Mutations in a nanobody modelled against a HicB-like antitoxin

The target was a HicB-like antitoxin domain-containing protein from the Parcubacteria group: MKKNLTKVYEFPVVIEQDEAGYYVAYAPSLQGCYTQGKSLDEALRNIHEVIELHIEDRRAIRETIPQHKTISFSSVRVAA

The starting nanobody, numbered sequentially along its chain, was: EVQLVESGGGLVQPGGSLRLSCAASGGTISTGVMGWFRQAPGKEREFVAAIISDNGFTAYADSVKGRFTISADNSKNTAYLQMNSLKPEDTAVYYCAKKYPDGRSDWGQGTLVTVSS

Predicted structure:
């Protein structure tokens, strides 16, 4: 029996802007899931595409898709 | 329903190069995402590289970044993986994939790359 879960999978994504002004996006839960974009929106679209490819690979080999119960973000300021 | 056929695998010495091809038929590669995955004996299948067809941006596994280059030639309906500076740990069966804009995917049968001295 195949459970049709068309629900959204959720992955943490970190986006940083580099010195050249490109946005670098990566999904730390998925190996090698890094990409770039010239804008924040383009980087998000691109990482979305790469994440979907990773999901399709896991489905093709019938392996589990990594999912977290909770995703949280924080930043820490350190005076040095 | 795209049929994908990988070719270009073979035996190569460490430090050598190979170019893999993924020829598509029954549909175009000019939409969606083309990608490569690999599986070494006794290891889990892992991501290698992807190219997003409409804007040309790429993604690479850390282990291959700087050594491998993915590209696509829409006029030949073929994606490529140029593999330079090959290492024994690159030995695997390499699978080509197309992910459609609607989230479906098609996969090739794989081509074997062996890197040994």
């Amino acid at each position: 029996m195949k459970k049709n879960l068309t629900k959204v999978y959720e992955f943490p994504v970190v986006i940083e802007q580099d010195e050249a002004g490109y946005y670098v996006a990566y999904a730390p839960s998925l190996q090698g899931c890094y990409t770039q974009g010239k804008s924040l929106d383009e980087a998000l679209r691109n990482i979305h595409e790469v994440i979907e490819l990773h999901i399709e690979d896991r489905r093709a080999i019938r392996e589990t898709i990594p999912q977290h119960k909770t995703i949280s973000f924080s930043s820490v300021r350190v005076a040095a | 329903e795209v049929q994908l056929v990988e070719s270009g695998g073979g035996l190569v010495q460490p430090g050598g190069s190979l170019r893999l091809s993924c020829a598509a038929s029954g549909g175009t590669i000019s939409t969606g995402v083309m990608g490569w995955f690999r599986q070494a004996p006794g290891k889990e299948r892992e991501f290698v590289a992807a190219i997003i067809s409409d804007n040309g941006f790429t993604a690479y596994a850390d282990s291959v970044k700087g050594r491998f280059t993915i590209s696509a030639d829409n006029s030949k309906n073929t994606a490529y993986l140029q593999m330079n500076s090959l290492k024994p740990e690159d030995t695997a069966v390499y699978y080509c994939a197309k992910k459609y804009p609607d989230g479906r995917s098609d996969w090739g049968q794989g081509t074997l790359v062996t890197v040994s001295s």

All structures and binding outcomes described here were computed, and none was measured.

Design 1 changed the binder's A to S at position 59, in CDR2, where the alanine lay against target V50. The mutation was predicted to weaken binding, and the starting sequence remained the running best. No reliable bound structure emerged, but a hydroxyl may have been poorly accommodated beside the nonpolar valine.

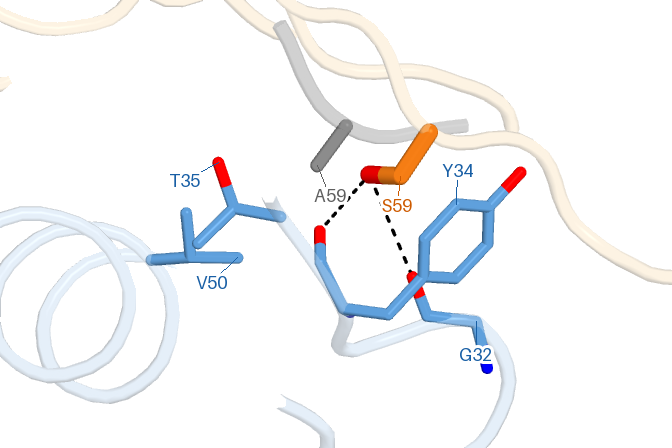
A to S at position 59 near target G32, Y34, T35 and V50, with the old side chain gray, the new one orange and target residues blue. Each close-up shows one of several predicted models, with close polar atoms joined by dashes; a bond that most other predictions lack is treated as absent in the text.

Design 2 combined T to L at position 58, in CDR2, with G to N at position 103, in CDR3. T58 had formed a backbone hydrogen bond with target T35, while G103 only grazed target E56. Predicted affinity increased, and this design became the running best. L58 kept no consistent target contact, and N103 lightly touched target E52, E56 and R59. Elsewhere, binder E46 and F47 gained contacts with target Q31 and binder R45 packed against target D57, while binder F57 and A59 lost some packing. The binder may have settled differently on the target, though neither mutation could be credited alone.

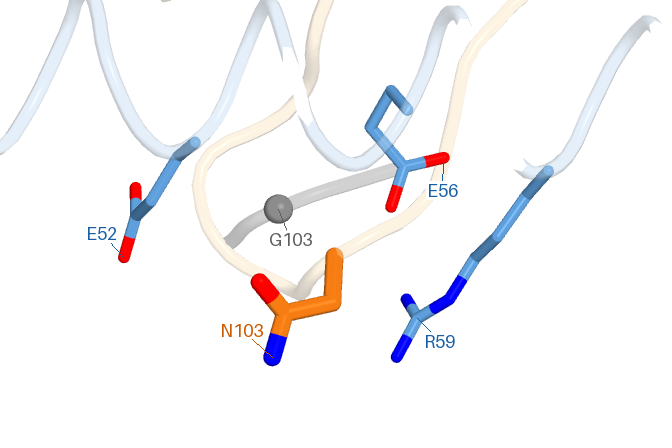
G to N at position 103, with target E52, E56 and R59.

Design 3 changed A to V at position 50, a CDR2 residue in marginal contact with target L53. Predicted affinity decreased sharply, and A50 was retained. The complex could not be modelled with confidence, but the branched side chain may have needed more room than the site offered.

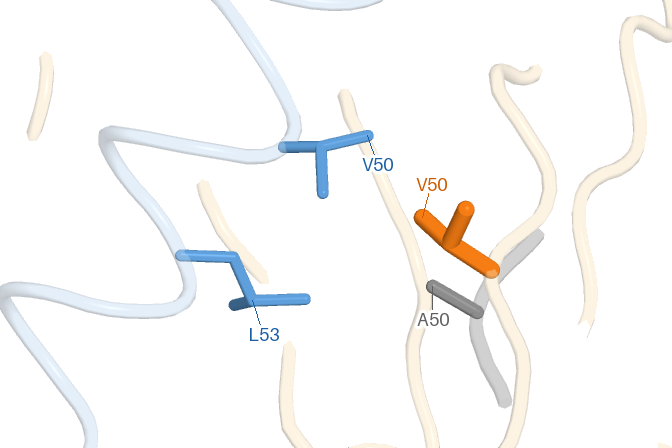
A to V at position 50, with target V50 and L53.

Design 4 replaced S with T at position 105, in CDR3, where the serine packed against target E56 and hydrogen bonded to it. This was predicted to weaken binding and was not kept. T105 still touched E56 but made no hydrogen bond, and binder F47 lost contact with target L53. The added methyl group may have disturbed the fit against the target helix.

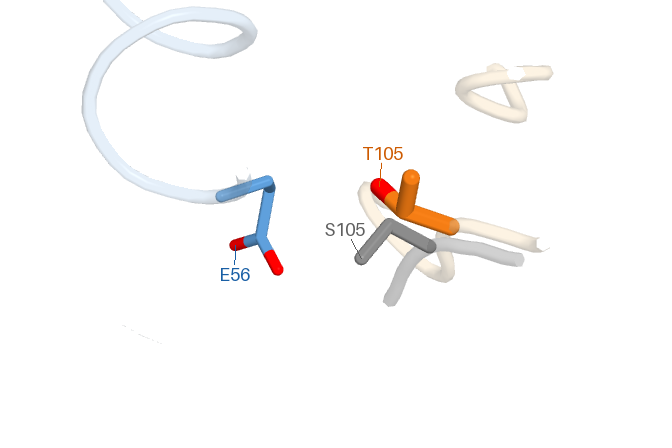
S to T at position 105, with target E56.

Design 5 changed F to M at position 57. This CDR2 phenylalanine rested on target T35, Q36 and N46. The mutation was predicted to weaken binding greatly, leaving design 2 as the running best. With no dependable model of the complex, one could only infer that a flexible chain fitted this spot less well than a flat ring.

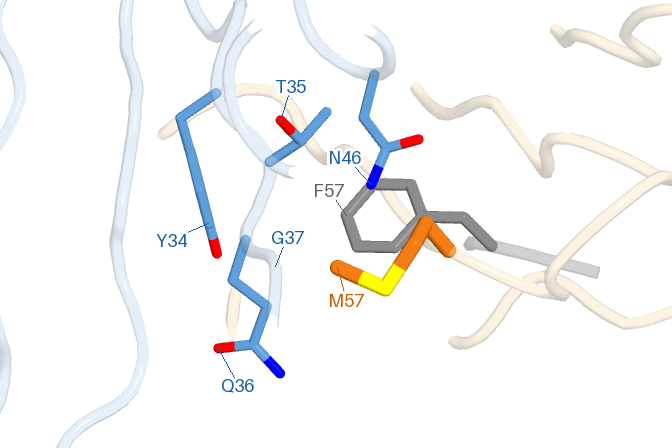
F to M at position 57, with target Y34, T35, Q36, G37 and N46.

Design 6 paired I to V at position 52 with F to L at position 57, both in CDR2. I52 had packed on target N46 and E49, and F57 on target T35, Q36 and N46. Predicted affinity decreased steeply, and both mutations were discarded. No convincing binding arrangement was found, and the two effects could not be separated here.

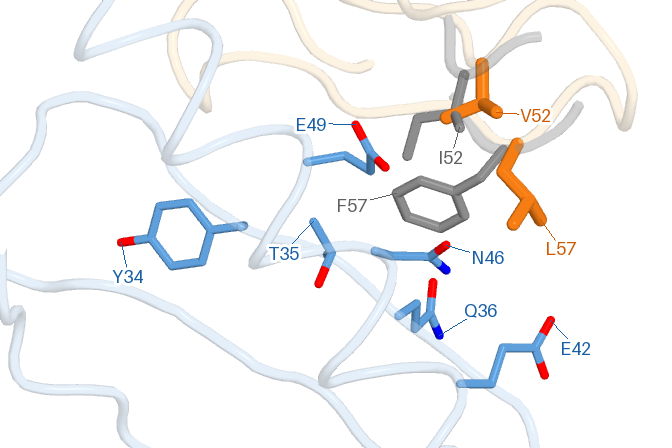
F to L at position 57 and I to V at position 52, overlaid on the earlier design's pose, with target Y34, T35, Q36, E42, N46 and E49.

Design 7 changed K to F at position 99, in CDR3. The lysine formed salt bridges with target E49 and E52 and lay along target E52, L53 and E56. The change was predicted to weaken binding severely, so K99 stayed. The model gave no trustworthy pose, plausibly because an uncharged ring could not pair with the glutamates on this helix.

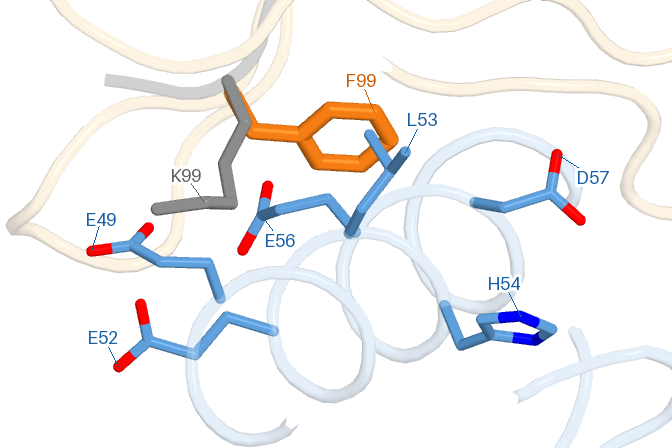
K to F at position 99, overlaid on the earlier design's pose, with target E49, E52, L53, H54, E56 and D57.

Design 8 made the single mutation F to L at position 57, again replacing the ring that contacted target T35, Q36 and N46. Predicted affinity decreased greatly, and the running best was unchanged. The binder could not be placed reliably. Leucine alone was thus enough for a large loss like that of design 6, perhaps because its branched shape fitted poorly.

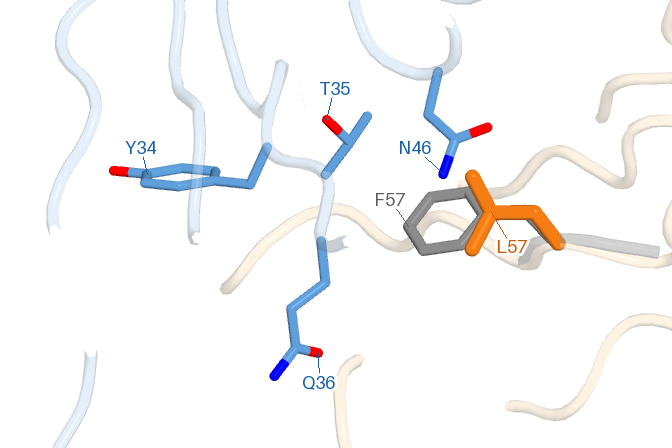
F to L at position 57, overlaid on the earlier design's pose, with target Y34, T35, Q36 and N46.

Design 9 changed S to Y at position 105, the serine hydrogen bonded to target E56. It was predicted to weaken binding markedly and was dropped. Although no reliable complex was obtained, this result and the earlier one with threonine suggested little room for a larger side chain.

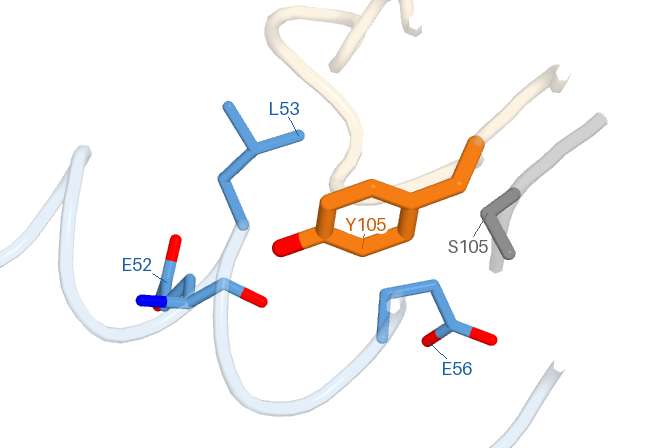
S to Y at position 105, with target E52, L53 and E56.

Design 10 combined F to M at position 57 with S to D at position 105, replacing residues that touched target T35, Q36 and N46, and target E56, respectively. A large decrease in predicted affinity followed, with no credible pose, and neither mutation was kept. Aspartate might have repelled E56, but methionine had already caused a large loss alone, so the aspartate's effect remained unknown.

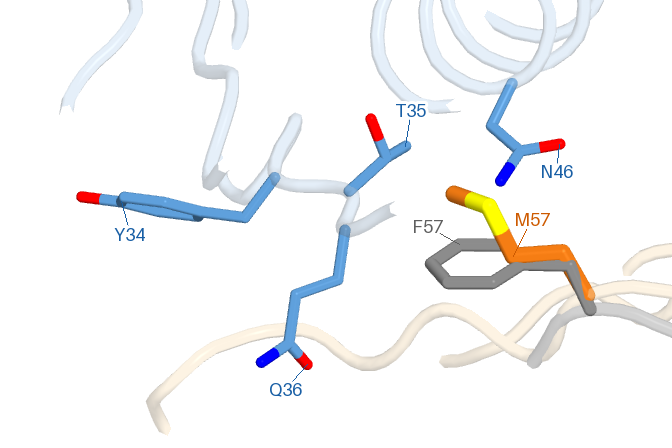
F to M at position 57, overlaid on the earlier design's pose, with target Y34, T35, Q36 and N46.

Design 11 changed A to S at position 59, this time in a binder carrying L58 and N103, where the alanine only brushed target Y34 and V50. The mutation was predicted to strengthen binding, and this design became the running best. S59 hydrogen bonded to the backbone of target Y34 and packed on V50, while binder L58 formed the backbone hydrogen bond to target T35. Binder F57 exchanged its contact with target T35 for target G37 and E42, and binder E46 and F47 lost packing on target Q31 and L53, respectively. The contrast with design 1 suggested that serine helped only when the surrounding residues let its hydroxyl reach the target strand.

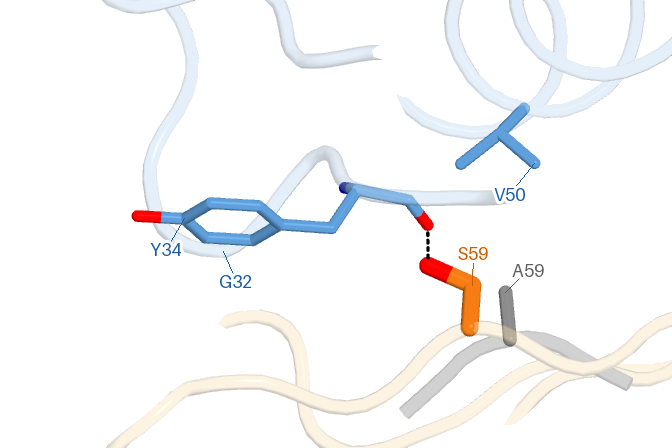
A to S at position 59, with target G32, Y34 and V50.

Design 12 changed N to H at position 55, in CDR2, where the asparagine hydrogen bonded to target N46. Predicted affinity decreased sharply, and N55 was retained. The bound arrangement was uncertain, but the bulkier imidazole may have been unable to reproduce the amide's hydrogen bond.

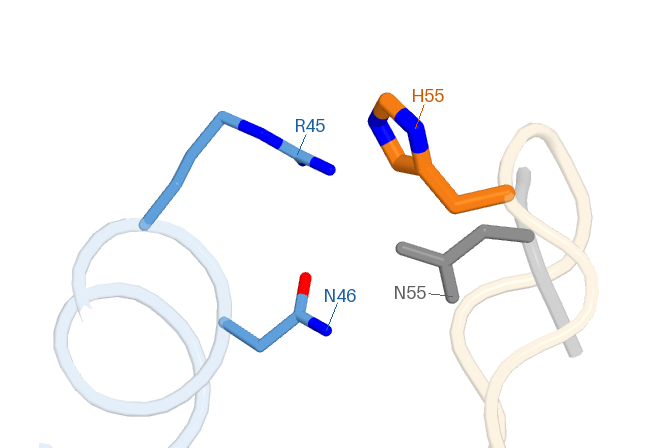
N to H at position 55, with target R45 and N46.

Design 13 replaced S with A at position 105, removing the hydroxyl that bonded to target E56. Predicted affinity was essentially unchanged, and design 11 remained the running best. A105 still packed on E56. Together with the threonine and tyrosine results, this implied that small size mattered more here than the hydrogen bond.

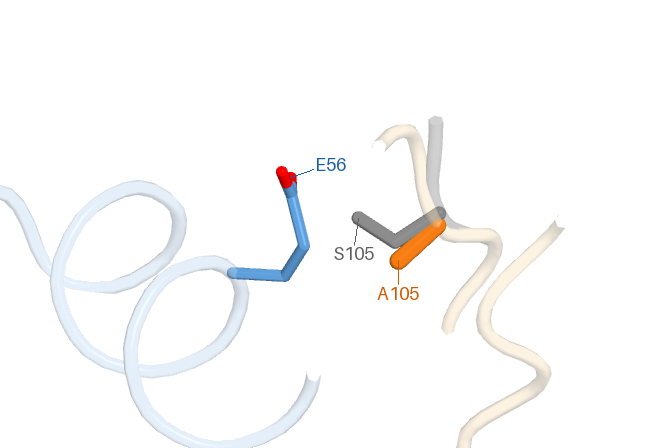
S to A at position 105, with target E56.

Design 14 changed F to G at position 57, where the ring now contacted target Y22, Q36, G37, E42 and N46. This was predicted to strengthen binding, and the design became the running best. G57 made only faint contact with N46, so the contacts did not explain the gain. Glycine may have freed the CDR2 backbone or relieved crowding in a way that methionine and leucine could not, although those were tried before S59 was present.

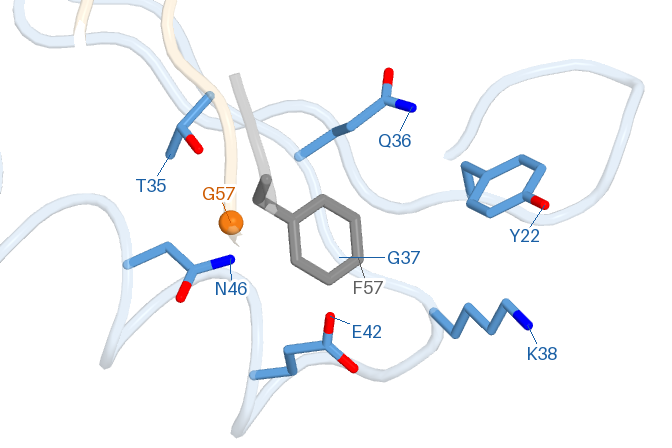
F to G at position 57, with target Y22, T35, Q36, G37, K38, E42 and N46.

Design 15 changed S to Q at position 59, where the serine bonded to the backbone of target Y34 and touched target V50. The mutation was predicted to weaken binding greatly, and S59 was kept. No well-defined complex resulted. Glutamine was probably too long for a space that had accommodated alanine or serine.

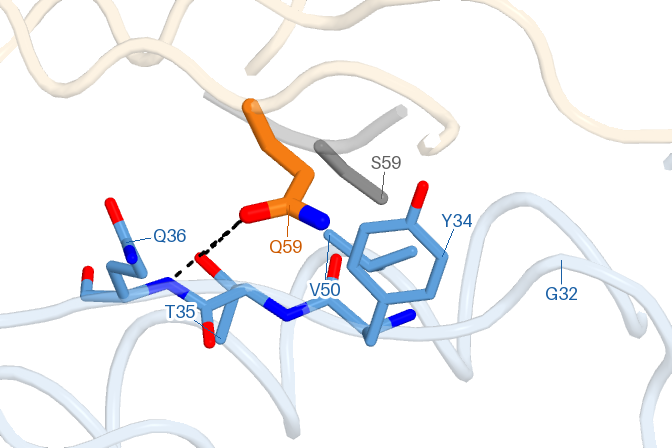
S to Q at position 59, with target G32, Y34, T35, Q36 and V50.

Design 16 combined K to R at position 99 with N to T at position 103. K99 had formed salt bridges with target E49 and E52 and packed on target E52, L53 and E56, while N103 touched E52. Predicted affinity decreased steeply, and neither mutation was adopted. R99 kept the packing and the E52 salt bridge but lost the bridge to E49, and T103 had no stable contact. Binder S105 lost its hydrogen bond, although binder W107 gained contacts with target E56 and D57. Positive charge alone may not have sufficed at position 99, but the loss could not be assigned to either mutation.

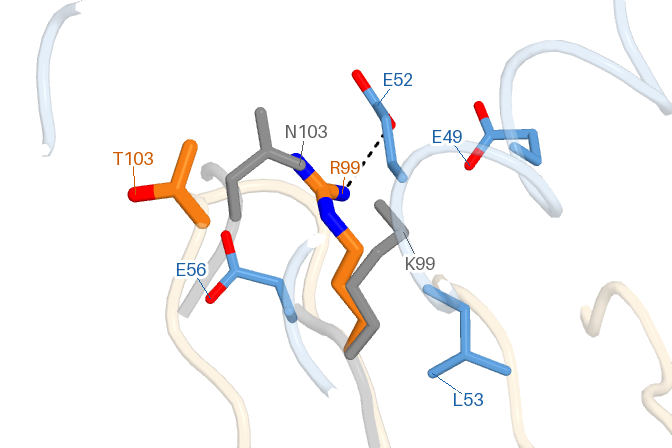
K to R at position 99 and N to T at position 103, with target E49, E52, L53 and E56.

The best design overall was design 14, carrying G57, L58, S59 and N103. Its interface was modelled with confidence, and its predicted affinity was far higher than at the start. Its sequence was: EVQLVESGGGLVQPGGSLRLSCAASGGTISTGVMGWFRQAPGKEREFVAAIISDNGGLSYADSVKGRFTISADNSKNTAYLQMNSLKPEDTAVYYCAKKYPDNRSDWGQGTLVTVSS

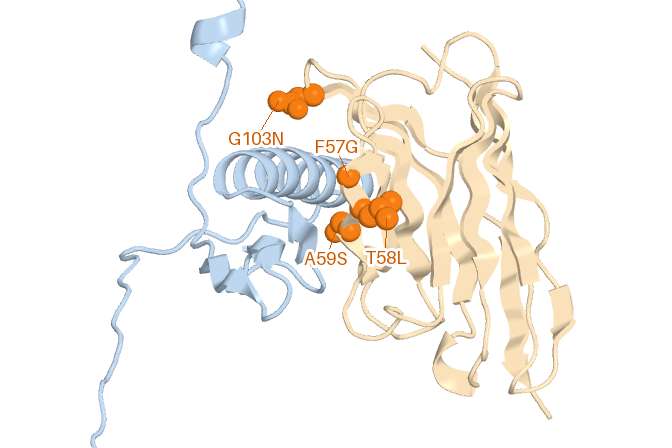
The whole final complex, with the target pale blue, the binder pale orange and side chains that differ from the start as orange spheres.

The predictions favored a binder that paired positive charges with the target's acidic helix, with binder K99 bridging target E49 and E52 and binder R45 bridging target D57. Binder V33, F37, F47, I52 and W107 supplied nonpolar packing along that helix, although, like R45, none was varied alone. In CDR2, the predictions favored asparagine at position 55 to bond with target N46, glycine at 57, and serine at 59 to bond with the backbone of target Y34, the last only with L58 and N103 present. Small side chains were preferred at binder positions 50 (alanine) and 105 (serine or alanine). The predictions argued against added bulk at 50, 55 and 105, glutamine at 59, methionine or leucine at 57, and an aromatic ring in place of K99.